How does an antibody hold on to a surface made largely of charged and polar side chains? Such groups are comfortable in water, so a binder that covers them has to replace the hydrogen bonds they give up. Our site is on ENY2, a transcription and mRNA export factor from Ascarididae. It is mostly helical, with glutamates, arginines and asparagines close together.

The target sequence: MSTSGQPVTKAALERRFIESGEGDRMKELLLQRLRETGWVEEVENMCRNVIQTKGIEQVTLEEVVAEVKGQARRAVPDEVKRELMQNIRTFLQQESGINDL

The starting antibody Fv: VH: DVQLQESGPSLVKPSQTLSLTCSVTGDSVTNIGASWIRKFPGNRLEYMGYVFSGGYKYYNPSLKSRISITRDTSKNQYYLDLNSVTTEDTATYYCANTNGSYWGQGTLVTVSA VL: DIVLTQSPATLSVTPGNSVSLSCRASQSVGTRLHWYQQKSHESPRLLIKAASTLLSGIPSRFSGSGSGTDFTLSINSVETEDFGMYFCQQNNNVQYTFGGGTKLEIK

Folding the sequences together gives this model.
Amino acid sequence: MSTSGQPVTKAALERRFIESGEGDRMKELLLQRLRETGWVEEVENMCRNVIQTKGIEQVTLEEVVAEVKGQARRAVPDEVKRELMQNIRTFLQQESGINDL
Amino acid sequence: DVQLQESGPSLVKPSQTLSLTCSVTGDSVTNIGASWIRKFPGNRLEYMGYVFSGGYKYYNPSLKSRISITRDTSKNQYYLDLNSVTTEDTATYYCANTNGSYWGQGTLVTVSA
Amino acid sequence: DIVLTQSPATLSVTPGNSVSLSCRASQSVGTRLHWYQQKSHESPRLLIKAASTLLSGIPSRFSGSGSGTDFTLSINSVETEDFGMYFCQQNNNVQYTFGGGTKLEIK
């Protein structure tokens, strides 16, 4: 017999995610994993290439970000995405168990 | 448990293309990048080039248009092609992941007539 | 390119003594300086990343310091398995370079 619980909206889960501090923890974990996989170095090299091509006195931070952000997002390793999703699933299971208890 | 292993010919004639394979196990080439590094006689190390898992690549200017680094995701391999070799390309060739934490055992390539 | 000059070229030491190996960069590399060990017939092994961060599994007798242009690898109480070549490597620009190496040998 399954335990009855209140339906949990997407917005309510997002608020709980932020308020519990789990959001901040996952941001820190994500950055750590991105450094460990080499993503940070890859993005830094993309930025250096833009700066070298355009010249440091000719380029703004906004221009570098605009040229790099799409490539940087696409360069996030699938393993990091899967790990993030697993952490979110674990949070949702704990939230569901809390609601049932 | 990531492992890299170089394979290819140990002897190449001058003016030919040196082709090496880096086989990756324990992770996907879509998640890890690779560098090719060589060690000359006399213990000098040179980064030849690298490609990150996201596709950013760089070739050492000293190798100019002679070098190509590619990958095959279905075989989970990286490749090195070095064109127009001379005896000065005689070295031990290594593949490594881009942050240098995993290295193959290296393969000695001799360029000789 | 950024030239890394390692000194001394050879360092002879009795096991149990401590040593310091120097790496000097031709221009600032911030903390983007890494240290490798290579023993005979082995592949290079990353010891220290980002000037001072010791890799997991590396003995705590190894430490790194420095920033900018002057960097030091220190080995406290050298053990027999520590003999071999040591290389610094920089990735502060896209053209990654190695130093010429220091050979650590038994006295």
């Amino acid at each position: 017999m399954s335990t009855s619980g209140q339906p949990v909206t997407k917005a309510a889960l997002e608020r709980r995610f932020i308020e519990s501090g789990e959001g901040d923890r996952m941001k820190e974990l994500l950055l750590q994993r991105l450094r460990e996989t080499g993503w940070v170095e890859e993005v830094e090299n993309m930025c250096r290439n833009v700066i070298q091509t355009k010249g440091i006195e000719q380029v703004t931070l906004e221009e570098v970000v605009a040229e790099v952000k799409g490539q940087a997002r696409r360069a996030v390793p699938d393993e990091v995405k899967r790990e993030l999703m697993q952490n979110i699933r674990t949070f949702l299971q704990q939230e569901s168990g809390i609601n049932d208890l | 448990d990531v492992q890299l292993q170089e394979s290819g010919p140990s002897l190449v004639k001058p003016s030919q293309t040196l082709s090496l394979t880096c086989s990756v196990t324990g992770d996907s080439v879509t998640n890890i990048g690779a560098s090719w590094i060589r060690k000359f006689p006399g213990n000098r190390l040179e980064y030849m080039g690298y490609v990150f898992s996201g596709g950013y690549k760089y070739y050492n200017p000293s190798l100019k248009s002679r070098i190509s680094i590619t990958r095959d995701t279905s075989k989970n391999q990286y490749y090195l092609d070095l064109n127009s070799v001379t005896t000065e390309d005689t070295a031990t060739y290594y593949c490594a992941n881009t942050n240098g934490s995993y290295w193959g055992q290296g393969t000695l390539v001799t360029v000789s007539a | 390119d950024i030239v890394l000059t390692q000194s001394p070229a050879t360092l002879s030491v009795t096991p149990g003594n401590s040593v310091s190996l120097s790496c000097r960069a031709s221009q600032s590399v911030g903390t983007r300086l890494h240290w490798y060990q290579q023993k005979s017939h082995e592949s290079p092994r990353l010891l220290i990343k980002a000037a001072s961060t010791l890799l997991s599994g590396i003995p705590s007798r190894f430490s790194g310091s420095g920033s900018g242009t002057d960097f030091t690898l220190s080995i406290n109480s050298v053990e027999t398995e520590d003999f071999g070549m040591y290389f610094c490597q920089q990735n502060n620009n896209v053209q990654y370079t190695f130093g010429g190496g220091t050979k650590l040998e038994i006295k």

HC and LC mark the antibody's heavy and light chains, each numbered sequentially, and residues without a chain label belong to the target. Every structure and binding effect here is a computational prediction, with no experimental measurement behind it. Each design is built from, and compared with, the best one so far, which we call the baseline.

## Design 1: HC G54K

HC G54, in CDR-H2, hydrogen-bonds to E42 through its backbone. What happens if HC G54K brings a positive charge to this acidic neighborhood?

Predicted binding is weaker, and the model cannot place the antibody reliably. The charges look complementary, but this close backbone approach may depend on glycine's small size or flexibility.

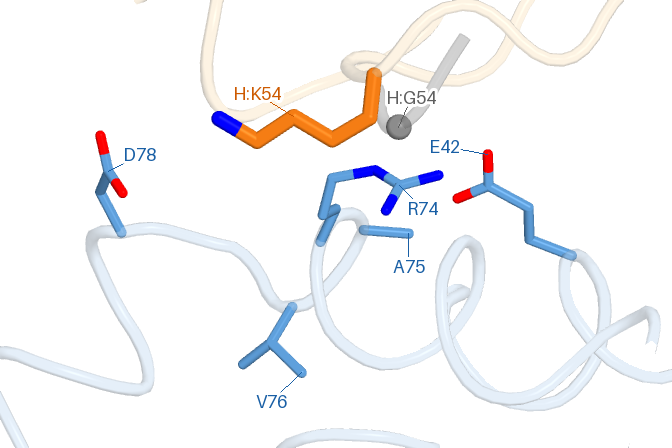
HC G54K is laid onto the baseline pose near E42, R74 and A75, with the old side chain gray, the new one orange and target residues blue. In every panel, a dashed line is a polar contact in that particular model; the text counts only contacts that most of the models share.

## Design 2: HC F52K

The ring of HC F52 rests against E41 and E42. Would lysine, in HC F52K, be a better partner for these glutamates?

Predicted affinity is lower, with no dependable binding geometry. Glutamate has a hydrocarbon stem as well as a charged tip, and a flat ring probably covers those stems better than a flexible lysine.

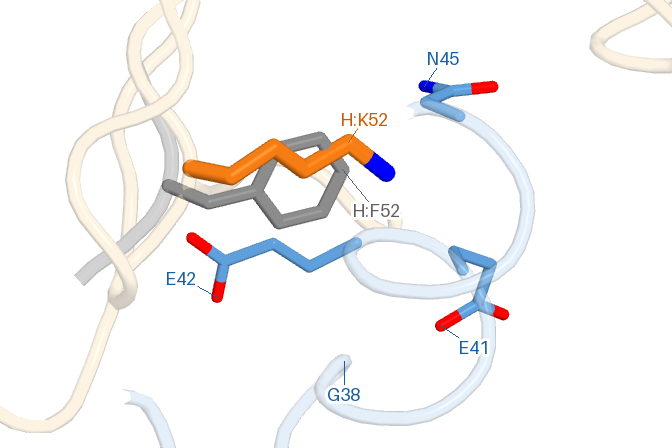
HC F52K is overlaid on the baseline pose beside E41 and E42.

## Design 3: HC N31S

In CDR-H1, HC N31 hydrogen-bonds to the backbone of D78 and E79. How much does shortening it with HC N31S matter?

Predicted binding is about the same, so we keep the baseline. Serine makes a hydrogen bond to E79, apparently an even trade.

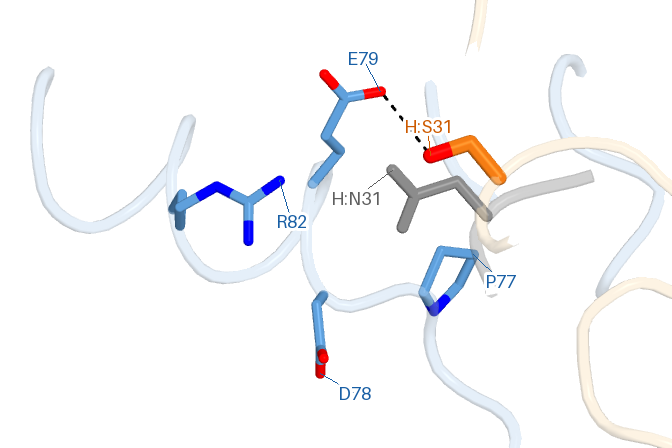
HC N31S is shown with P77, D78 and E79.

## Design 4: HC's partner chain, LC N91Y

LC N91, in CDR-L3, only grazes E41 and R48. Can the larger side chain of LC N91Y make more of this position?

The mutation lowers predicted affinity and leaves the docking uncertain. A light contact need not mean spare room, and the ring may crowd its surroundings.

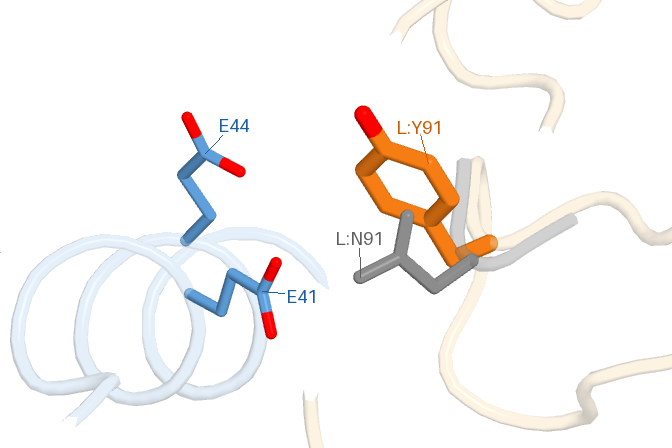
LC N91Y is shown near E41 and E44.

## Design 5: HC G55K, HC Y56F and LC R32T

HC G55 and HC Y56 both make backbone hydrogen bonds to E42, and the tyrosine lies against E42, N45 and M46. LC R32 forms a salt bridge with E44 but sits near the similarly charged R48. What do HC G55K, HC Y56F and LC R32T do together?

They weaken predicted binding, and no trustworthy complex emerges. Crowding at HC 55 or loss of the salt bridge could be responsible, but this design cannot separate the mutations.

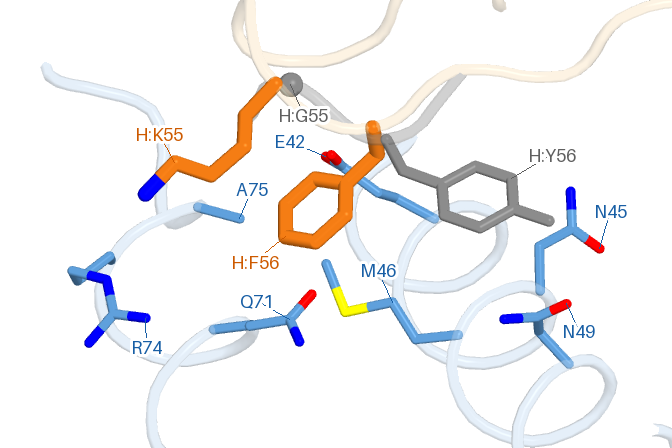
HC Y56F and HC G55K are laid onto the baseline pose near E42, N45, M46 and R74.

## Design 6: HC G54S

Return to HC G54 and its backbone bond with E42. Is a small, neutral side chain acceptable here, as in HC G54S?

Predicted affinity is again lower, and the antibody's placement is doubtful. Since serine and lysine both fare worse, the likely requirement is glycine itself, which allows backbone angles that other residues resist.

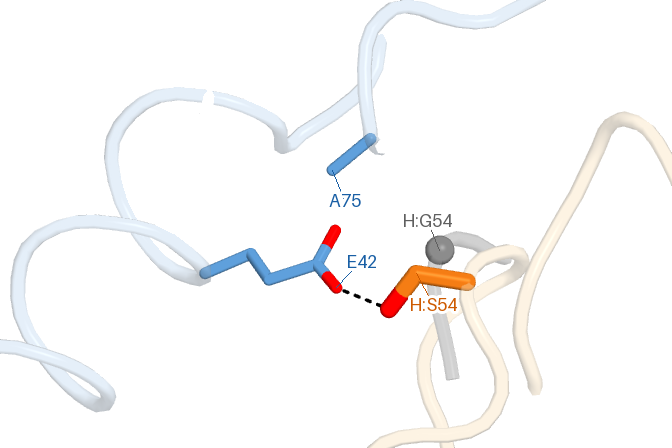
HC G54S is shown beside E42 and A75.

## Design 7: HC Y56F

HC Y56 covers E42, N45 and M46 while its backbone bonds to E42. What if HC Y56F, on its own, removes the hydroxyl?

Predicted binding is stronger, and this becomes the baseline. Phenylalanine keeps those contacts and also reaches N49. The hydroxyl had no evident bonding partner on the target, so a plain ring may settle more easily against this patch. The loss in design 5 therefore probably involved its other mutations.

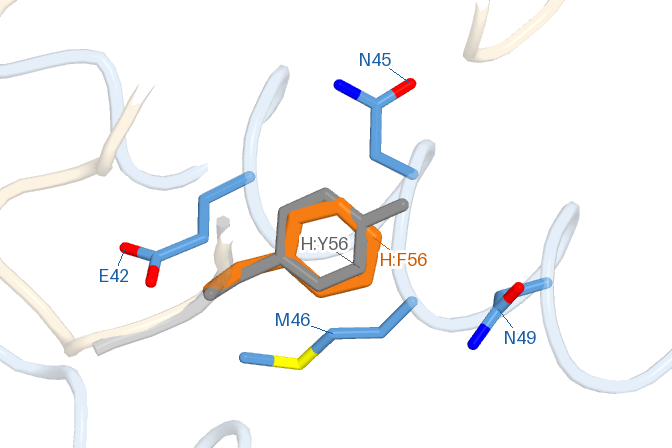
HC Y56F is shown against E42, N45, M46 and N49.

## Design 8: HC F56W

HC F56 now spans E42, N45, M46 and N49. Would the broader ring system of HC F56W cover them better?

Predicted affinity is far lower, and the model finds no convincing arrangement. Tryptophan is probably too bulky to fit while the backbone stays close to E42.

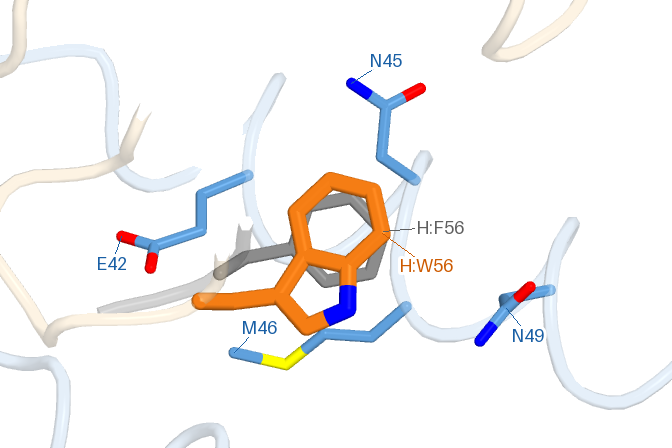
HC F56W is overlaid on the baseline pose by E42, N45, M46 and N49.

## Design 9: HC N99R

HC N99, in CDR-H3, initially bonded to the backbone of E36, but in the current baseline it merely brushes E41. What does a long, positive side chain do here, in HC N99R?

Predicted affinity is higher, and we carry the mutation forward. Arginine forms a salt bridge with E41 and hydrogen-bonds to the backbone of R35 and E36. Its reach and multiple donors probably let it serve both the carboxylate and the backbone carbonyls.

The light chain adjusts too. LC N91 and LC Y96 give up hydrogen bonds to E41, while LC V94 gains contact with N49 and a backbone bond to Q52.

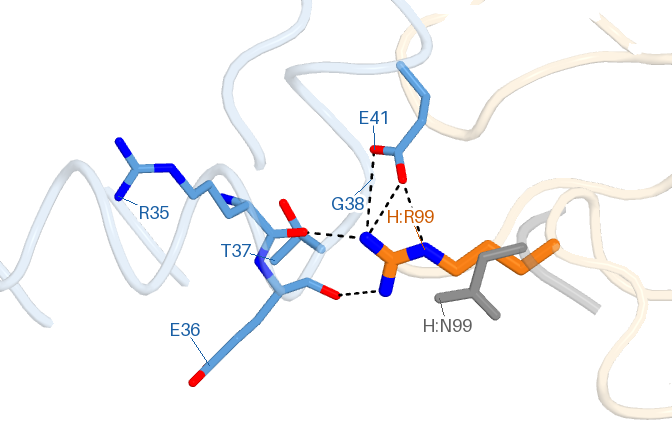
HC N99R is shown with R35, E36 and E41.

## Design 10: HC Y50F, HC S53T and HC G55D

HC Y50 hydrogen-bonds to N45, HC S53 lightly contacts E42, and the HC G55 backbone bonds to E42. How does CDR-H2 respond to HC Y50F, HC S53T and HC G55D together?

Predicted binding is much weaker, with no reliable docking. Unlike the hydroxyl at HC 56, the one at HC 50 had a partner to lose. Aspartate also replaces a glycine and puts negative charge near E42. Either could hurt, although no mutation is isolated.

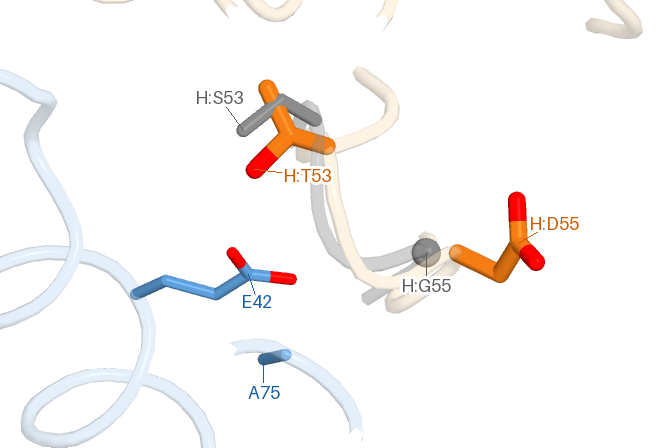
HC S53T and HC G55D are laid onto the baseline pose near E42 and A75.

## Design 11: HC N31V, HC S53G and HC K57T

In this baseline HC N31 bonds to E79, HC S53 skims E42, and HC K57 has no lasting contact with the target. What follows from combining HC N31V, HC S53G and HC K57T?

The combination raises predicted affinity, and all three join the baseline. HC V31 trades the hydrogen bond for contact with T37, whose methyl group could suit valine. HC G53 still only skims E42, and HC T57 remains unengaged. Better packing or an easier loop conformation might explain the gain, but we cannot credit any one mutation.

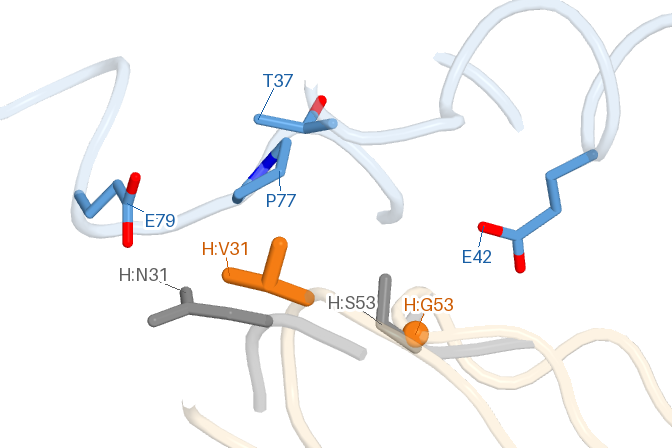
HC N31V and HC S53G are shown with T37, E42 and E79.

## Design 12: HC V31N, HC F56Y and HC R99G

HC V31 meets T37, HC F56 covers the patch from E42 to N49, and HC R99 engages R35, E36 and E41. Where do HC V31N, HC F56Y and HC R99G leave us?

Predicted affinity falls a long way. HC N31 recovers its bond to E79, but HC Y56 misses N49 and HC G99 makes no persistent contact. LC N91 and LC Y96 bond to E41 again, while LC V94 loses R48 and N49. Several losses probably add up.

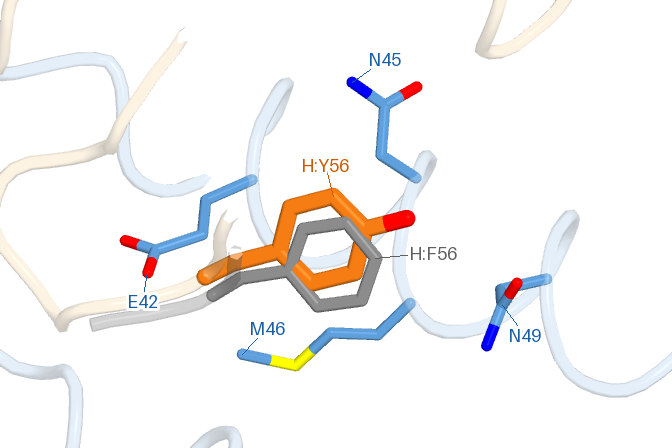
HC F56Y is shown beside E42, N45, M46 and N49.

## Design 13: HC F56D

Consider again the HC F56 ring against E42, N45, M46 and N49. Can the small, charged side chain of HC F56D serve this mostly polar patch?

Predicted binding is far weaker, and the complex is poorly defined. Aspartate removes the ring's surface and probably repels E42. Among the residues tried here, phenylalanine seems to have the best balance of size and nonpolar character.

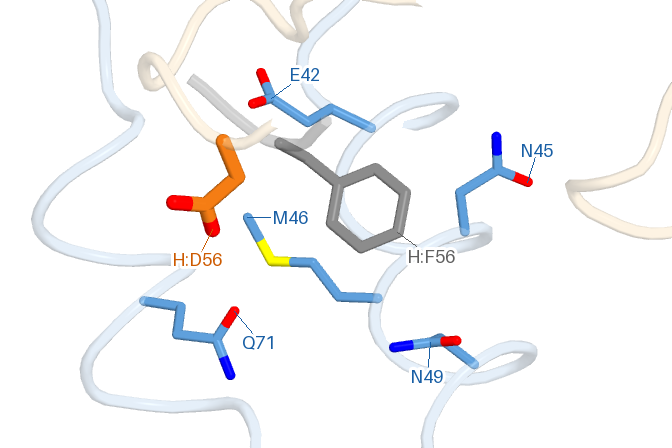
HC F56D is overlaid on the baseline pose near E42, N45, M46 and N49.

## Design 14: HC R99G

HC R99 pairs with E41 and bonds to the R35 and E36 backbone. What does HC R99G do by itself?

It lowers predicted affinity. Glycine makes only marginal contact with E41. LC N91 and LC Y96 regain their bonds to that glutamate, but LC R32 loses its packing against R48, and LC V94 loses R48 and N49. The restored bonds apparently cannot replace arginine. The drop is smaller than in design 12, suggesting that the other mutations there also cost something.

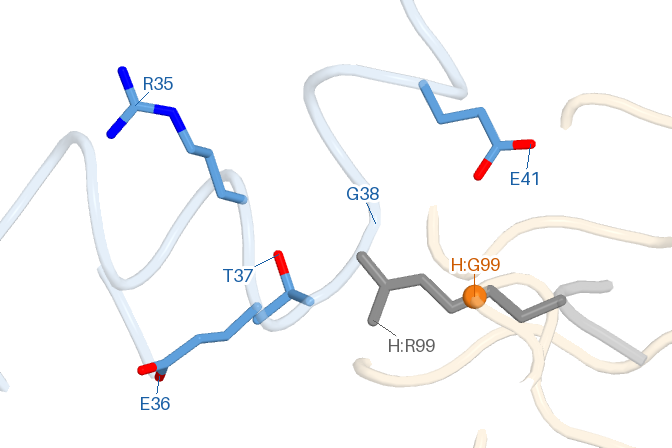
HC R99G is shown with R35, E36 and E41.

## Design 15: HC G55R

HC G55 offers its backbone to E42. Does the arginine of HC G55R suit this glutamate?

Predicted binding is much weaker, and the antibody adopts a different pose. HC R55 lies against R74, their backbones hydrogen-bonded, and its bond to E42 is gone. Every design replacing this glycine has fared worse, suggesting that the original fit leaves little room for a side chain.

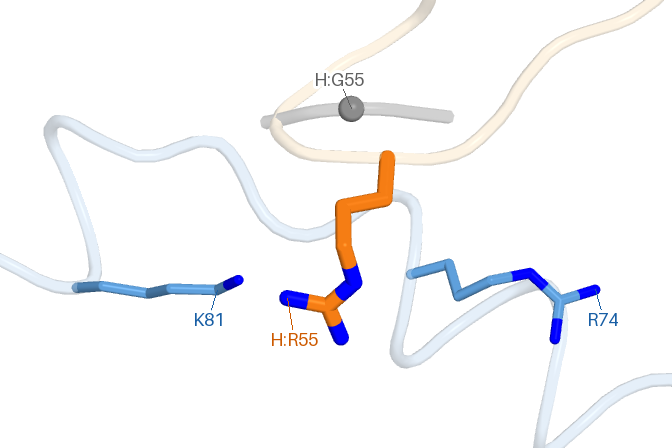
HC G55R is shown near R74 and K81, with the old binder laid onto the new pose.

## Design 16: LC Q95L

LC Q95 sits in CDR-L3 without consistently touching the target. Does making it hydrophobic with LC Q95L change anything?

Predicted affinity is essentially unchanged, and the baseline stands. Leucine also stays clear of the target. HC F52 picks up contact with N45, and LC N93 with Q52, but neither brings an evident benefit.

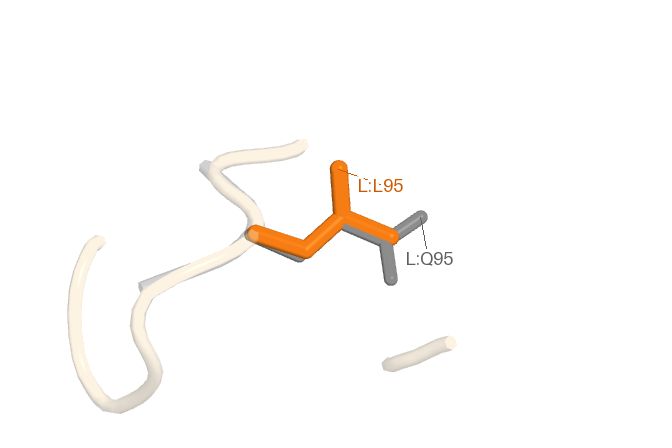
LC Q95L is shown with no target residue close enough to draw.

## What the target asks of a binder

The best overall is design 11, which carries HC N31V, S53G, Y56F, K57T and N99R. Its predicted binding is far stronger than that of the starting antibody, although the modelled interface is only moderately certain.

Its sequence: VH: DVQLQESGPSLVKPSQTLSLTCSVTGDSVTVIGASWIRKFPGNRLEYMGYVFGGGFTYYNPSLKSRISITRDTSKNQYYLDLNSVTTEDTATYYCANTRGSYWGQGTLVTVSA VL: DIVLTQSPATLSVTPGNSVSLSCRASQSVGTRLHWYQQKSHESPRLLIKAASTLLSGIPSRFSGSGSGTDFTLSINSVETEDFGMYFCQQNNNVQYTFGGGTKLEIK

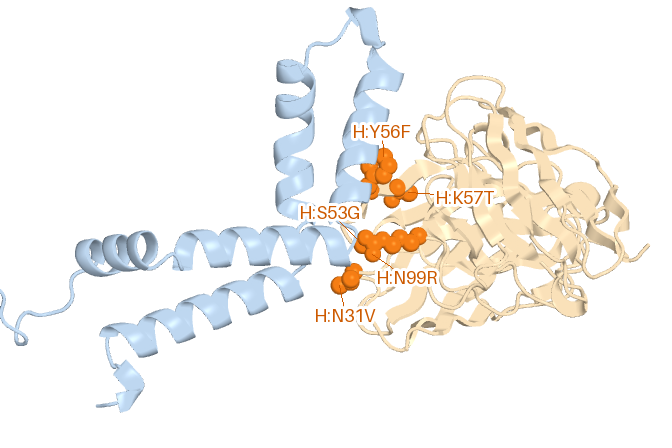
The final complex has the target in pale blue, the binder in pale orange and the side chains that differ from the start as orange spheres.

The predictions favor a different treatment for each of two neighboring glutamates. E41 suits a long positive side chain, HC R99, which also reaches the backbone of R35 and E36. E42 suits backbone hydrogen bonds from HC G54, G55 and F56, with the rings of HC F52 and F56 alongside.

The preferred model also keeps hydrogen bonds from HC Y50 and LC Y96 to N45, the salt bridge from LC R32 to E44, and the backbone bond from LC N92 to R48. Nonpolar contact comes from LC V94 against N45, R48 and N49, and HC V31 against T37. None of these was shown individually to be necessary.

The predictions argue against replacing the glycines at HC 54 and 55, putting lysine at HC 52, using a larger or acidic residue at HC 56, or placing tyrosine at LC 91. On this acidic site, added positive charge is favored only where it appears to fit without disturbing the close approach of the backbone and rings.